How does a small protein grip a surface made of exposed strands and acidic loops? The site on this target, a bacterial DUF2750 domain-containing protein, offers backbone groups that need hydrogen-bond partners and scattered hydrophobic patches, bordered by charges that are comfortable in water. The binder facing this problem is a 71-residue minibinder.

All structures and outcomes here are computed predictions of interface quality, untested by experiment.

Target sequence: MDKGFESSPEFKAMIKKSARDRYIYSVKRIADWEEAWSLKLNDGFVTTSDKEGNLSMPIWPFKEYAMKCIGDEWEDCKTQKIHLNTLLEEILTNLSEEGTYVVVFKVPEDPEFARVSADDFKNNLLYECS

Starting binder: QALERNMNGPMFSGDKGPVTLIYRDDEGRRQRVELSPEEARELIREWKRFARAHPEGTFAEFYRQFRAARR

Modelled complex:
Amino acid sequence: MDKGFESSPEFKAMIKKSARDRYIYSVKRIADWEEAWSLKLNDGFVTTSDKEGNLSMPIWPFKEYAMKCIGDEWEDCKTQKIHLNTLLEEILTNLSEEGTYVVVFKVPEDPEFARVSADDFKNNLLYECS
Amino acid sequence: QALERNMNGPMFSGDKGPVTLIYRDDEGRRQRVELSPEEARELIREWKRFARAHPEGTFAEFYRQFRAARR
């Protein structure tokens, strides 16, 4: 994606959608494009904790959505593409074993976001690919 | 899938080497700490215990106590 996507009607509409709509859109787009995006700091994928101690890995369907979040709690992070097969076979399997959730398509101006177990996210992606 | 609010806790980065912990101290300043993988696992485990026992507690409060106990 180039910087033109940030000006597109799709981008502008989706950042204003509900967390549920952003989730559904994300699953479909990740399945279609066979890639997702997350954040790295110092060559490691980033997780964040809520105030109850639950860890989550953030995921976005396109780089530009992830980029909007870098100037806040994820300062100094860089976007990282994840190929779908790596996401399904390695990353989500590891997150499930750790009990780490996935946060999907978080936007900085909306306090609500979708959080899902790694197993549920994996199953939703597999269903969309079938 | 659950809708959630407020993801303002500590950030962790690293998988197979040193783990970087990023958190905000009592003055709101970003602090960066490098941990071994073993130290990070212990810290995350103890943070979870603290967070459950102290719903109003902050990570900064936890981390001060965690460091003090290890001296």
């Amino acid at each position: 994606m180039d910087k033109g996507f940030e000006s597109s009607p799709e981008f502008k509409a989706m950042i204003k959608k509900s967390a549920r709509d952003r989730y559904i859109y994300s699953v479909k787009r990740i399945a279609d494009w066979e890639e997702a995006w997350s954040l790295k700091l110092n060559d490691g994928f980033v997780t964040t904790s809520d105030k109850e101690g639950n860890l989550s890995m953030p995921i976005w369907p396109f780089k530009e959505y992830a980029m909007k979040c870098i100037g806040d709690e994820w300062e100094d992070c860089k976007t990282q593409k994840i190929h779908l097969n790596t996401l399904l076979e390695e990353i989500l399997t590891n997150l499930s074993e750790e009990g780490t959730y996935v946060v999907v398509f978080k936007v900085p101006e909306d306090p609500e976001f979708a959080r899902v177990s790694a197993d549920d996210f994996k199953n939703n992606l597999l269903y969309e690919c079938s | 899938q659950a809708l959630e609010r407020n993801m303002n806790g500590p950030m962790f980065s690293g998988d197979k080497g040193p783990v970087t912990l990023i958190y905000r101290d009592d003055e709101g300043r970003r602090q960066r700490v490098e941990l071994s993988p073993e130290e990070a696992r212990e810290l995350i485990r103890e943070w979870k215990r603290f967070a459950r026992a102290h719903p109003e507690g902050t990570f900064a409060e936890f981390y001060r106590q965690f460091r003090a106990a290890r001296r």

At the start, the binder's first strand pairs with the target's backbone at Phe113 and Arg115, and its second strand pairs at Thr47. Binder Met11 lies among target Val46, Thr48, Trp74 and Cys77, while the binder's first helix covers target Glu52, Gly53 and Leu55. Each design mutates the current lead, meaning the best sequence so far.

## Design 1: The N-terminus

Q: What does Q1M do at the tip of the binder?

A: Predicted affinity increases, and this becomes the current lead. Gln1 rests on target Tyr23 and Val116, whereas Met1 lies against Arg20, Tyr23 and Ala114. Binder Leu3 also gains contact with target Ala19 and Ala114. A flexible, nonpolar side chain probably suits this largely hydrophobic patch better than an amide does.

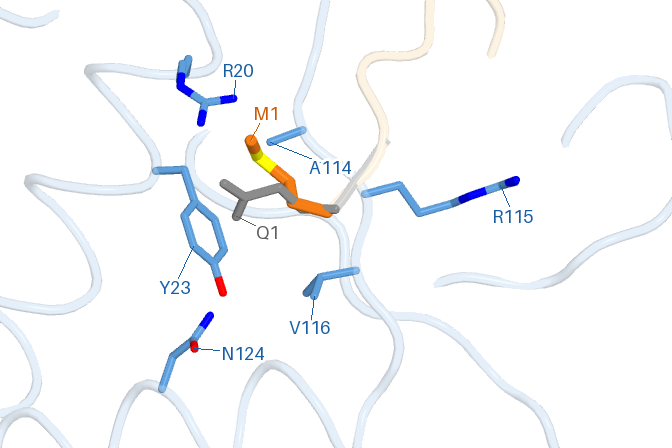
Q1M near target Arg20, Tyr23, Ala114 and Val116, with the old side chain gray, the new one orange and target residues blue. Here and below, any dashes link polar atoms that lie close in one sampled model; the text follows the consensus of the predictions, so the two can differ.

## Design 2: A loop and the second strand

Q: How does N8L/S13T fare?

A: It is far inferior by the score. In the loop, Asn8 only grazes target Ser49, while Leu8 settles on Thr48. Binder Ser13 hydrogen-bonds to the backbone of target Leu41 and Gly44; Thr13 touches both, plus Val46, but makes neither bond. Those lost bonds may outweigh the added packing, though the mutations are not tested separately.

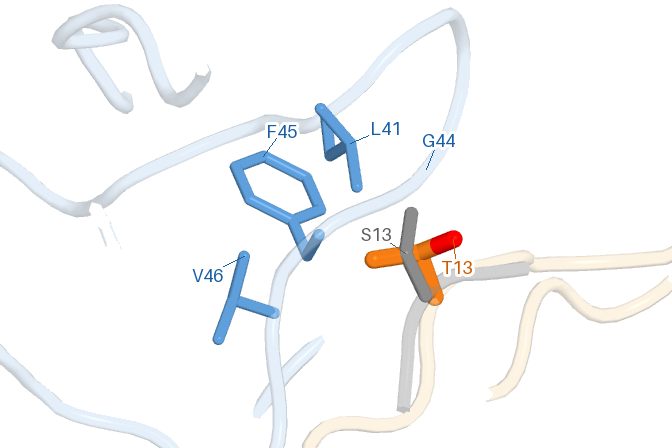
S13T beside target Leu41, Gly44 and Val46.

## Design 3: Two strands and the helix

Q: What follows from F12L/R30E/I44L?

A: The calculation strongly disfavors it and yields no reliable bound arrangement. In the current lead, Phe12 and Ile44 both contact target Leu55, and binder Arg30 forms salt bridges with target Glu75 and Asp76. Reshaping the hydrophobic contact could hurt, as could placing an acid beside other acids.

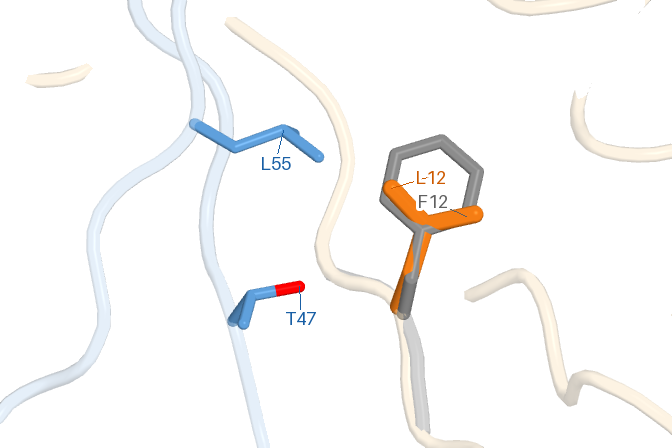
F12L with target Thr47 and Leu55.

## Design 4: A strand glycine

Q: What happens when G14L adds a side chain to the second strand?

A: Predicted affinity decreases. Gly14 hardly meets the target, whereas Leu14 makes a backbone hydrogen bond with target Phe45 and leans on Thr47. Its neighbors gain contacts too, but binder Arg5 loses its salt bridge to target Glu112. With so much apparently gained, the contacts do not readily explain the result.

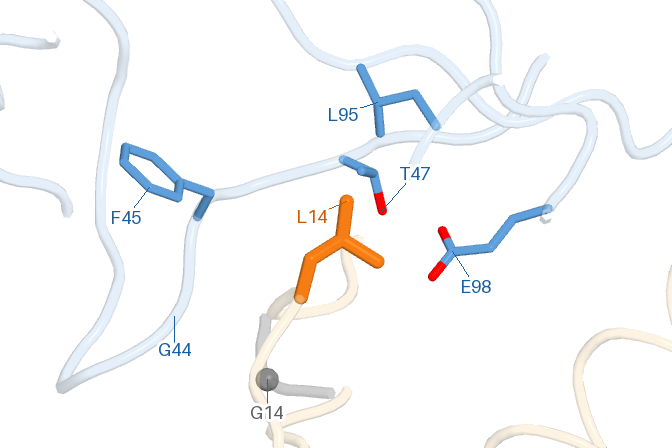
G14L near target Gly44, Phe45 and Thr47.

## Design 5: Both ends of the first strand

Q: How does A2S/M7F compare with the current lead?

A: It is superior by the score, and both mutations carry forward. Ser2 keeps the backbone bond that Ala2 makes to target Arg115. Met7 touches target Thr48, Ser49, Asp50 and Phe113, while Phe7 lies against Asp50 and Lys51.

Next door, binder Asn6 gains hydrogen bonds to target Lys106 and the Pro111 backbone, although binder Arg5 releases target Glu112 and binder Gly9 releases target Ser49. The ring may help reseat this stretch, but this pair alone cannot assign credit.

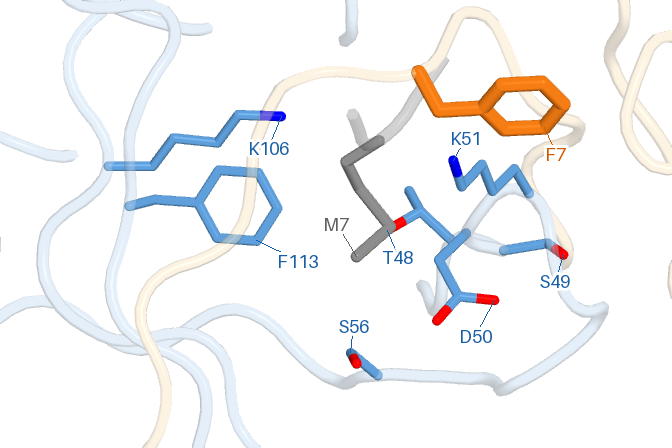
M7F among target Thr48, Asp50, Lys51 and Phe113.

## Design 6: Strand, helix and loop

Q: What is the effect of G14E/A51L/H54N?

A: The calculation favors it, making it the current lead. Glu14, like the glycine, only skims target Gly44 and Phe45, and binder position 54 has no lasting target contact before or after. On the helix, Leu51 offers target Glu52 more surface than alanine does, a possible but unisolated source of the gain.

Elsewhere, binder Lys48 gains packing against target Asn54, and binder Asp15 approaches the like-charged target Asp43. Binder Ile44 and Trp47 lose their packing against target Leu55 and Gly53, respectively.

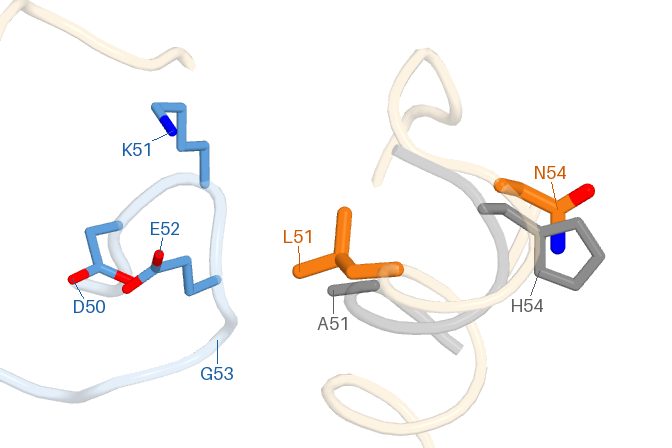
A51L and H54N, shown with target Asp50, Lys51, Glu52 and Gly53.

## Design 7: Hydrophobic strand residues

Q: Each swap in F7M/M11F/F12L stays hydrophobic, so what happens?

A: Predicted affinity decreases sharply, and no trustworthy complex emerges. In the current lead, Met11 nestles among target Val46, Thr48, Trp74 and Cys77, where a rigid ring might not fit. The binder also gives up its rings at positions 7 and 12, so the cause remains uncertain.

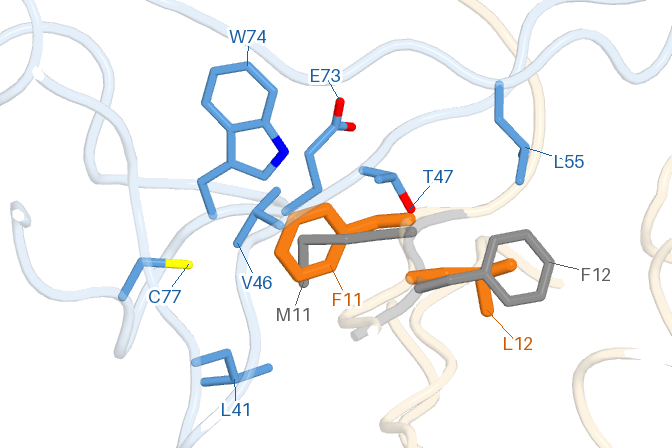
M11F and F12L near target Val46, Leu55, Trp74 and Cys77.

## Design 8: Neighbors on the helix

Q: Where does W47N/K48R land?

A: It is far inferior by the score. Trp47 hydrogen-bonds to target Ser49, which the shorter Asn47 scarcely reaches. Arg48 keeps the lysine's hydrogen bond to target Asn54 but loses its packing against Gly53 and Asn54. Binder Ile44 regains target Leu55, while a salt bridge from binder Arg24 to target Asp72 disappears. The helix probably fits this target loop less closely.

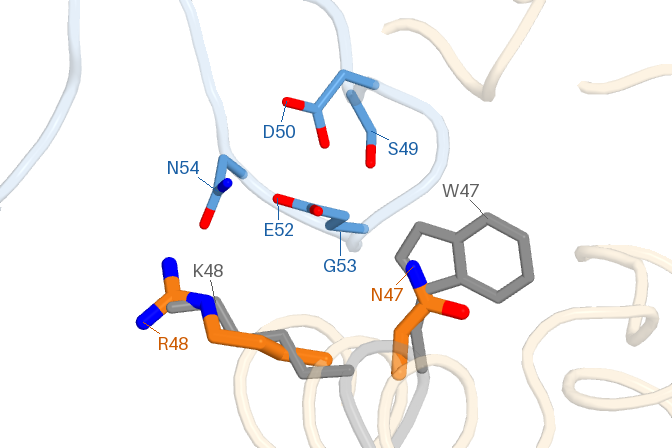
W47N and K48R facing target Ser49, Gly53 and Asn54.

## Design 9: The fourth strand

Q: What does R30H do by itself?

A: It is disfavored by the calculation. In the current lead, Arg30 bonds to the backbone of target Glu73 and forms a salt bridge with Asp76. His30 merely brushes target Asp72 and Glu73, and binder Leu3 slips off target Ala19. Histidine is shorter and mostly neutral, suggesting that this acidic loop rewards reach and positive charge.

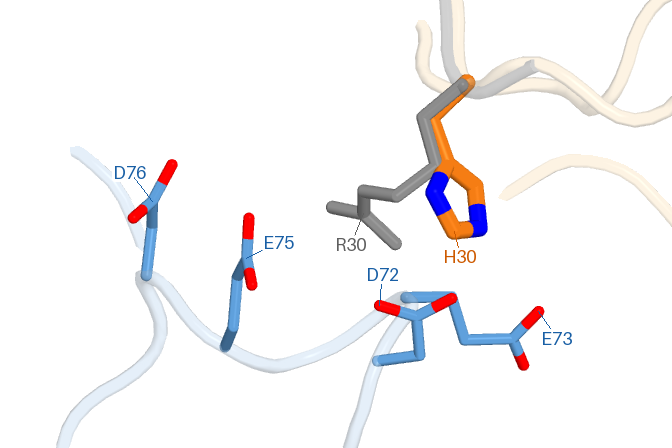
R30H beside target Asp72, Glu73, Glu75 and Asp76.

## Design 10: Across the interface

Q: How does the binder respond to S2D/F12M/L51N?

A: Predicted affinity decreases greatly, with no dependable placement on the target. The current lead uses Ser2 for backbone pairing with target Arg115, Phe12 to cover target Leu55, and Leu51 to meet target Glu52. Reduced nonpolar surface at the latter two positions is a plausible cause, but no single mutation can be blamed.

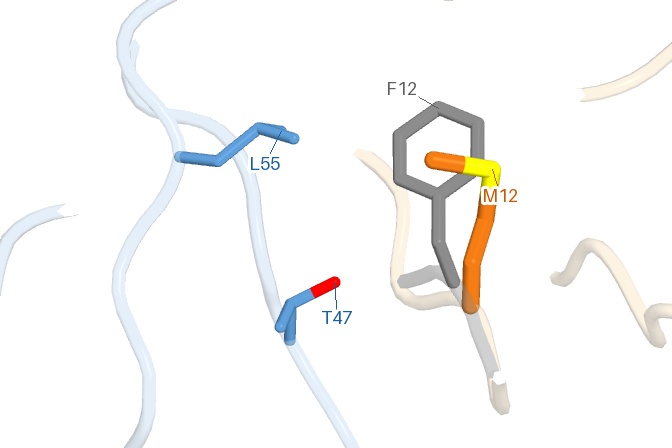
F12M with target Thr47 and Leu55.

## Design 11: Methionine at position 7

Q: What if F7M alone restores the starting residue?

A: The calculation strongly disfavors the reversal. Met7 turns to target Thr48 and Phe113, leaving the ring's partners, Asp50 and Lys51. Binder Arg5 and Gly9 recover earlier contacts, but Asn6 loses its bond to target Lys106 and its packing against Pro111, and binder Arg24 loses its salt bridge. This isolates the value of Phe7 in the current lead and suggests that it drives the gain in Design 5.

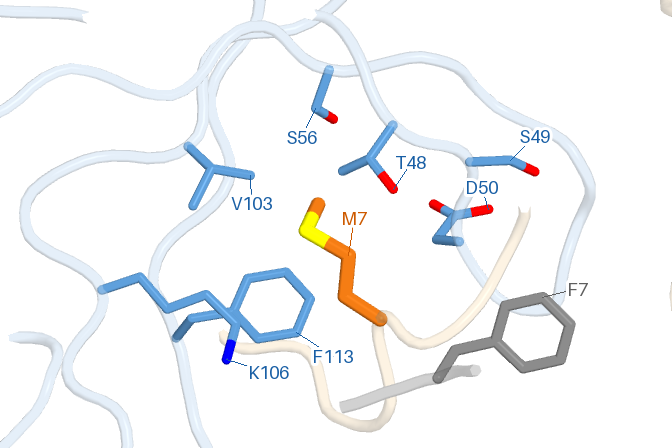
F7M among target Thr48, Asp50, Lys106 and Phe113.

## Design 12: An amide at position 7

Q: How does the polar substitution F7N compare?

A: By the score, it is far inferior. Asn7 touches target Asp50 and Lys51 just as Phe7 does, so the contact partners do not explain the drop. Since methionine also falls short, the ring's broad, flat shape may matter more than hydrophobicity alone.

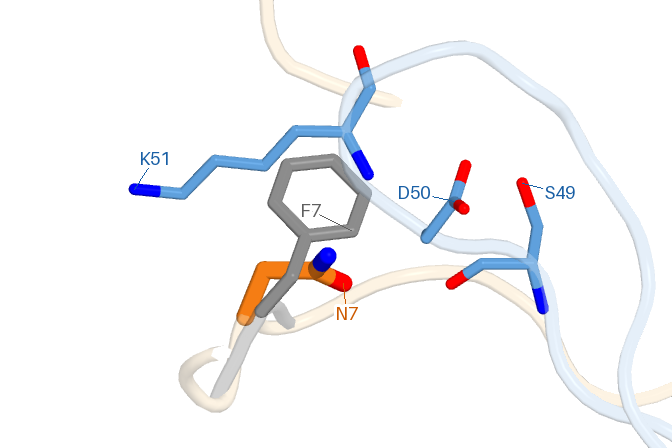
F7N next to target Ser49, Asp50 and Lys51.

## Design 13: A charge on the first strand

Q: What comes of N6E?

A: Predicted affinity decreases. Glu6 keeps the asparagine's contacts with target Pro111 and turns its hydrogen bond with Lys106 into a salt bridge. However, it also sits near the negative target Glu73, and binder Arg24 loses its bridge to target Asp72. Repulsion from the acidic surroundings may cost more than the new pairing returns.

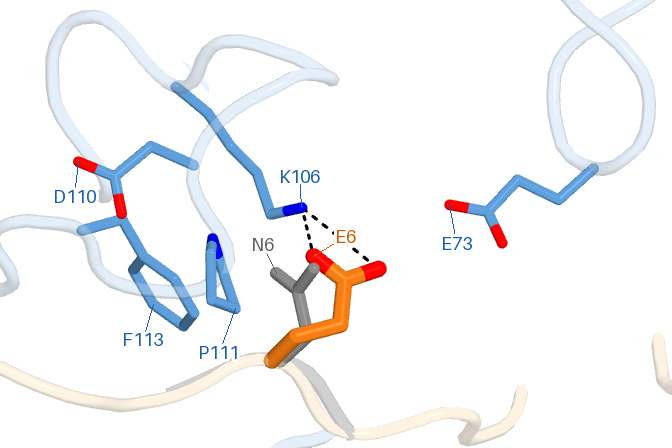
N6E near target Glu73, Lys106 and Pro111.

## Design 14: The start of the chain

Q: How is M1L/E4S judged?

A: It is heavily disfavored by the calculation. Leu1 retains target Tyr23 and Ala114 but misses Arg20 and Val116, which Met1 reaches in the current lead. Ser4 preserves backbone pairing with target Phe113 but lacks the glutamate's salt bridge and packing with Arg115. Binder Leu3 and Arg24 lose contacts too. Both replacements have less reach, and either could account for the decline.

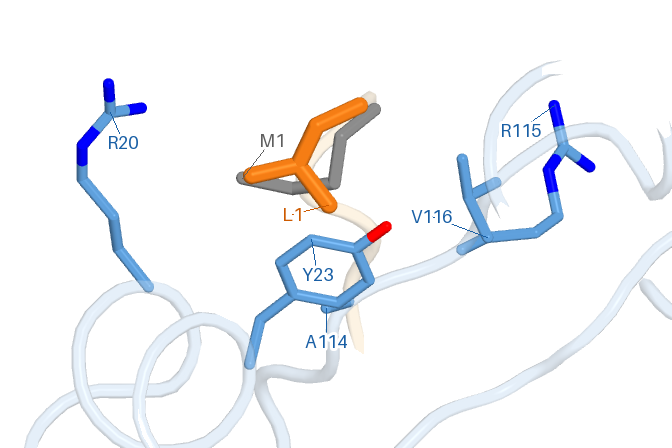
M1L with target Arg20, Tyr23, Ala114 and Val116.

## Design 15: An amide and two acids

Q: What does M1Q/S2E/E14D bring?

A: Predicted affinity decreases steeply, and the binder cannot be placed with confidence. Restoring Gln1 undoes the mutation favored in Design 1, making it a reasonable suspect. Ser2 binds through its backbone and Glu14 has little target contact, so the effects of replacing them are harder to infer.

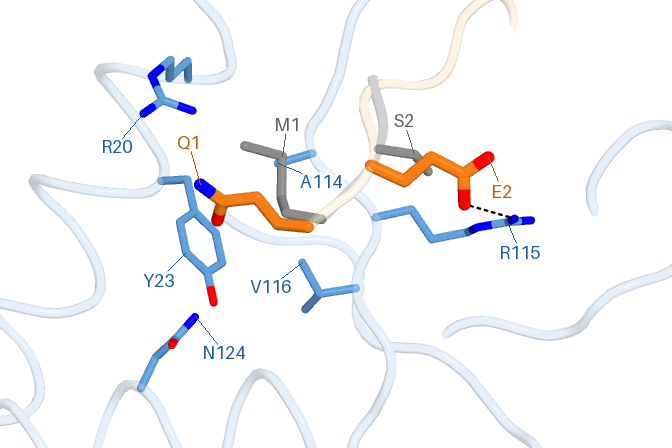
M1Q and S2E near target Arg20, Tyr23 and Arg115.

## Design 16: A ring at position 5

Q: What happens with R5F on the first strand?

A: The result is far inferior by the score, with no convincing bound structure. Arg5 simply rests against target Pro111 in the current lead, which does little to explain so large an effect. Its positive charge may complement nearby target Asp110 and Glu112 even without a steady salt bridge.

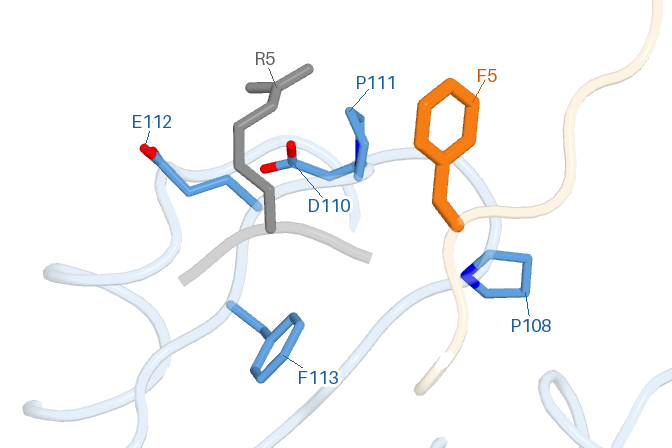
R5F laid onto the earlier design's pose, near target Asp110, Pro111 and Glu112.

## Design 17: Tyrosines on the helix

Q: How does I44Y/L51Y turn out?

A: The calculation disfavors it by a wide margin and finds no reliable docking position. In the current lead, Ile44 lies at the fringe of target Gly53 and Leu55, and Leu51 meets target Glu52. Bulky tyrosines might crowd that loop or disturb the binder's own fold.

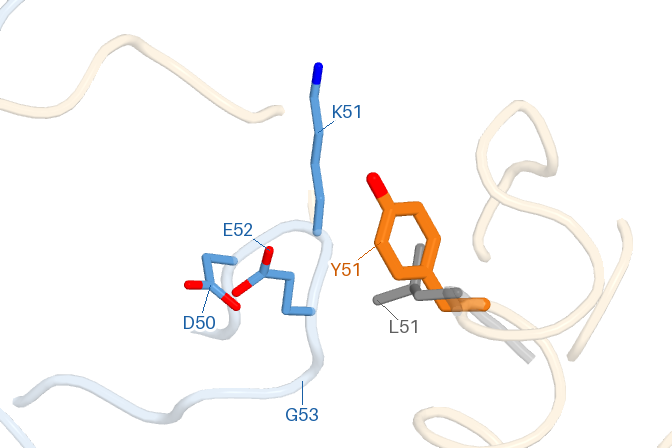
L51Y beside target Asp50, Lys51, Glu52 and Gly53.

## What this target wants

The best design overall is Design 6, which carries Q1M/A2S/M7F/G14E/A51L/H54N and is far superior to the start by the score.

Final binder: MSLERNFNGPMFSEDKGPVTLIYRDDEGRRQRVELSPEEARELIREWKRFLRANPEGTFAEFYRQFRAARR

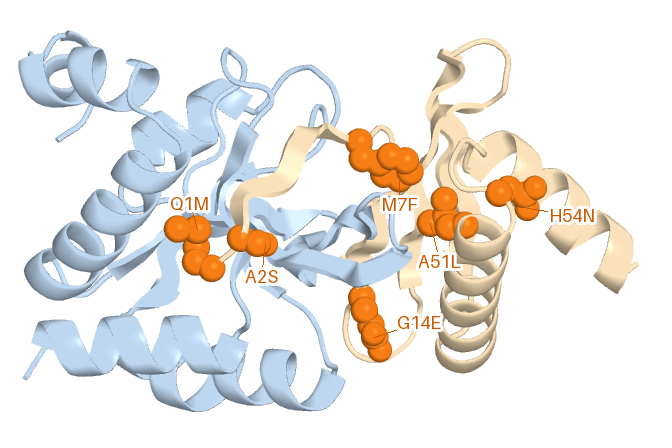
The final complex, with the target pale blue, the binder pale orange and side chains that differ from the start as orange spheres.

The predictions favor a binder that pairs its backbone with two stretches of the target: Pro111, Phe113 and Arg115 in one, Thr47 and Ser49 in the other. On that framework, single mutations give the clearest preferences. They favor a flexible, nonpolar Met1 by target Tyr23, an aromatic Phe7 against target Asp50 and Lys51, and a long, positive Arg30 at the acidic loop around target Asp76. Arginine is also preferred to phenylalanine at binder position 5, and neutral asparagine to glutamate at position 6.

Combined mutations give less direct support for keeping the binder's hydrophobic Met11, Phe12 and Leu51, its salt-bridging Glu4, and its hydrogen-bonding Ser13, Trp47 and Lys48. Every design that replaces Phe12 loses a credible complex, though each includes other mutations.

The predictions argue against adding acids near the target's Glu73 loop, shortening side chains that reach polar partners, putting leucine at binder position 14, or placing tyrosines at both 44 and 51. An added contact or salt bridge needs to be weighed against its surroundings and against what is lost elsewhere.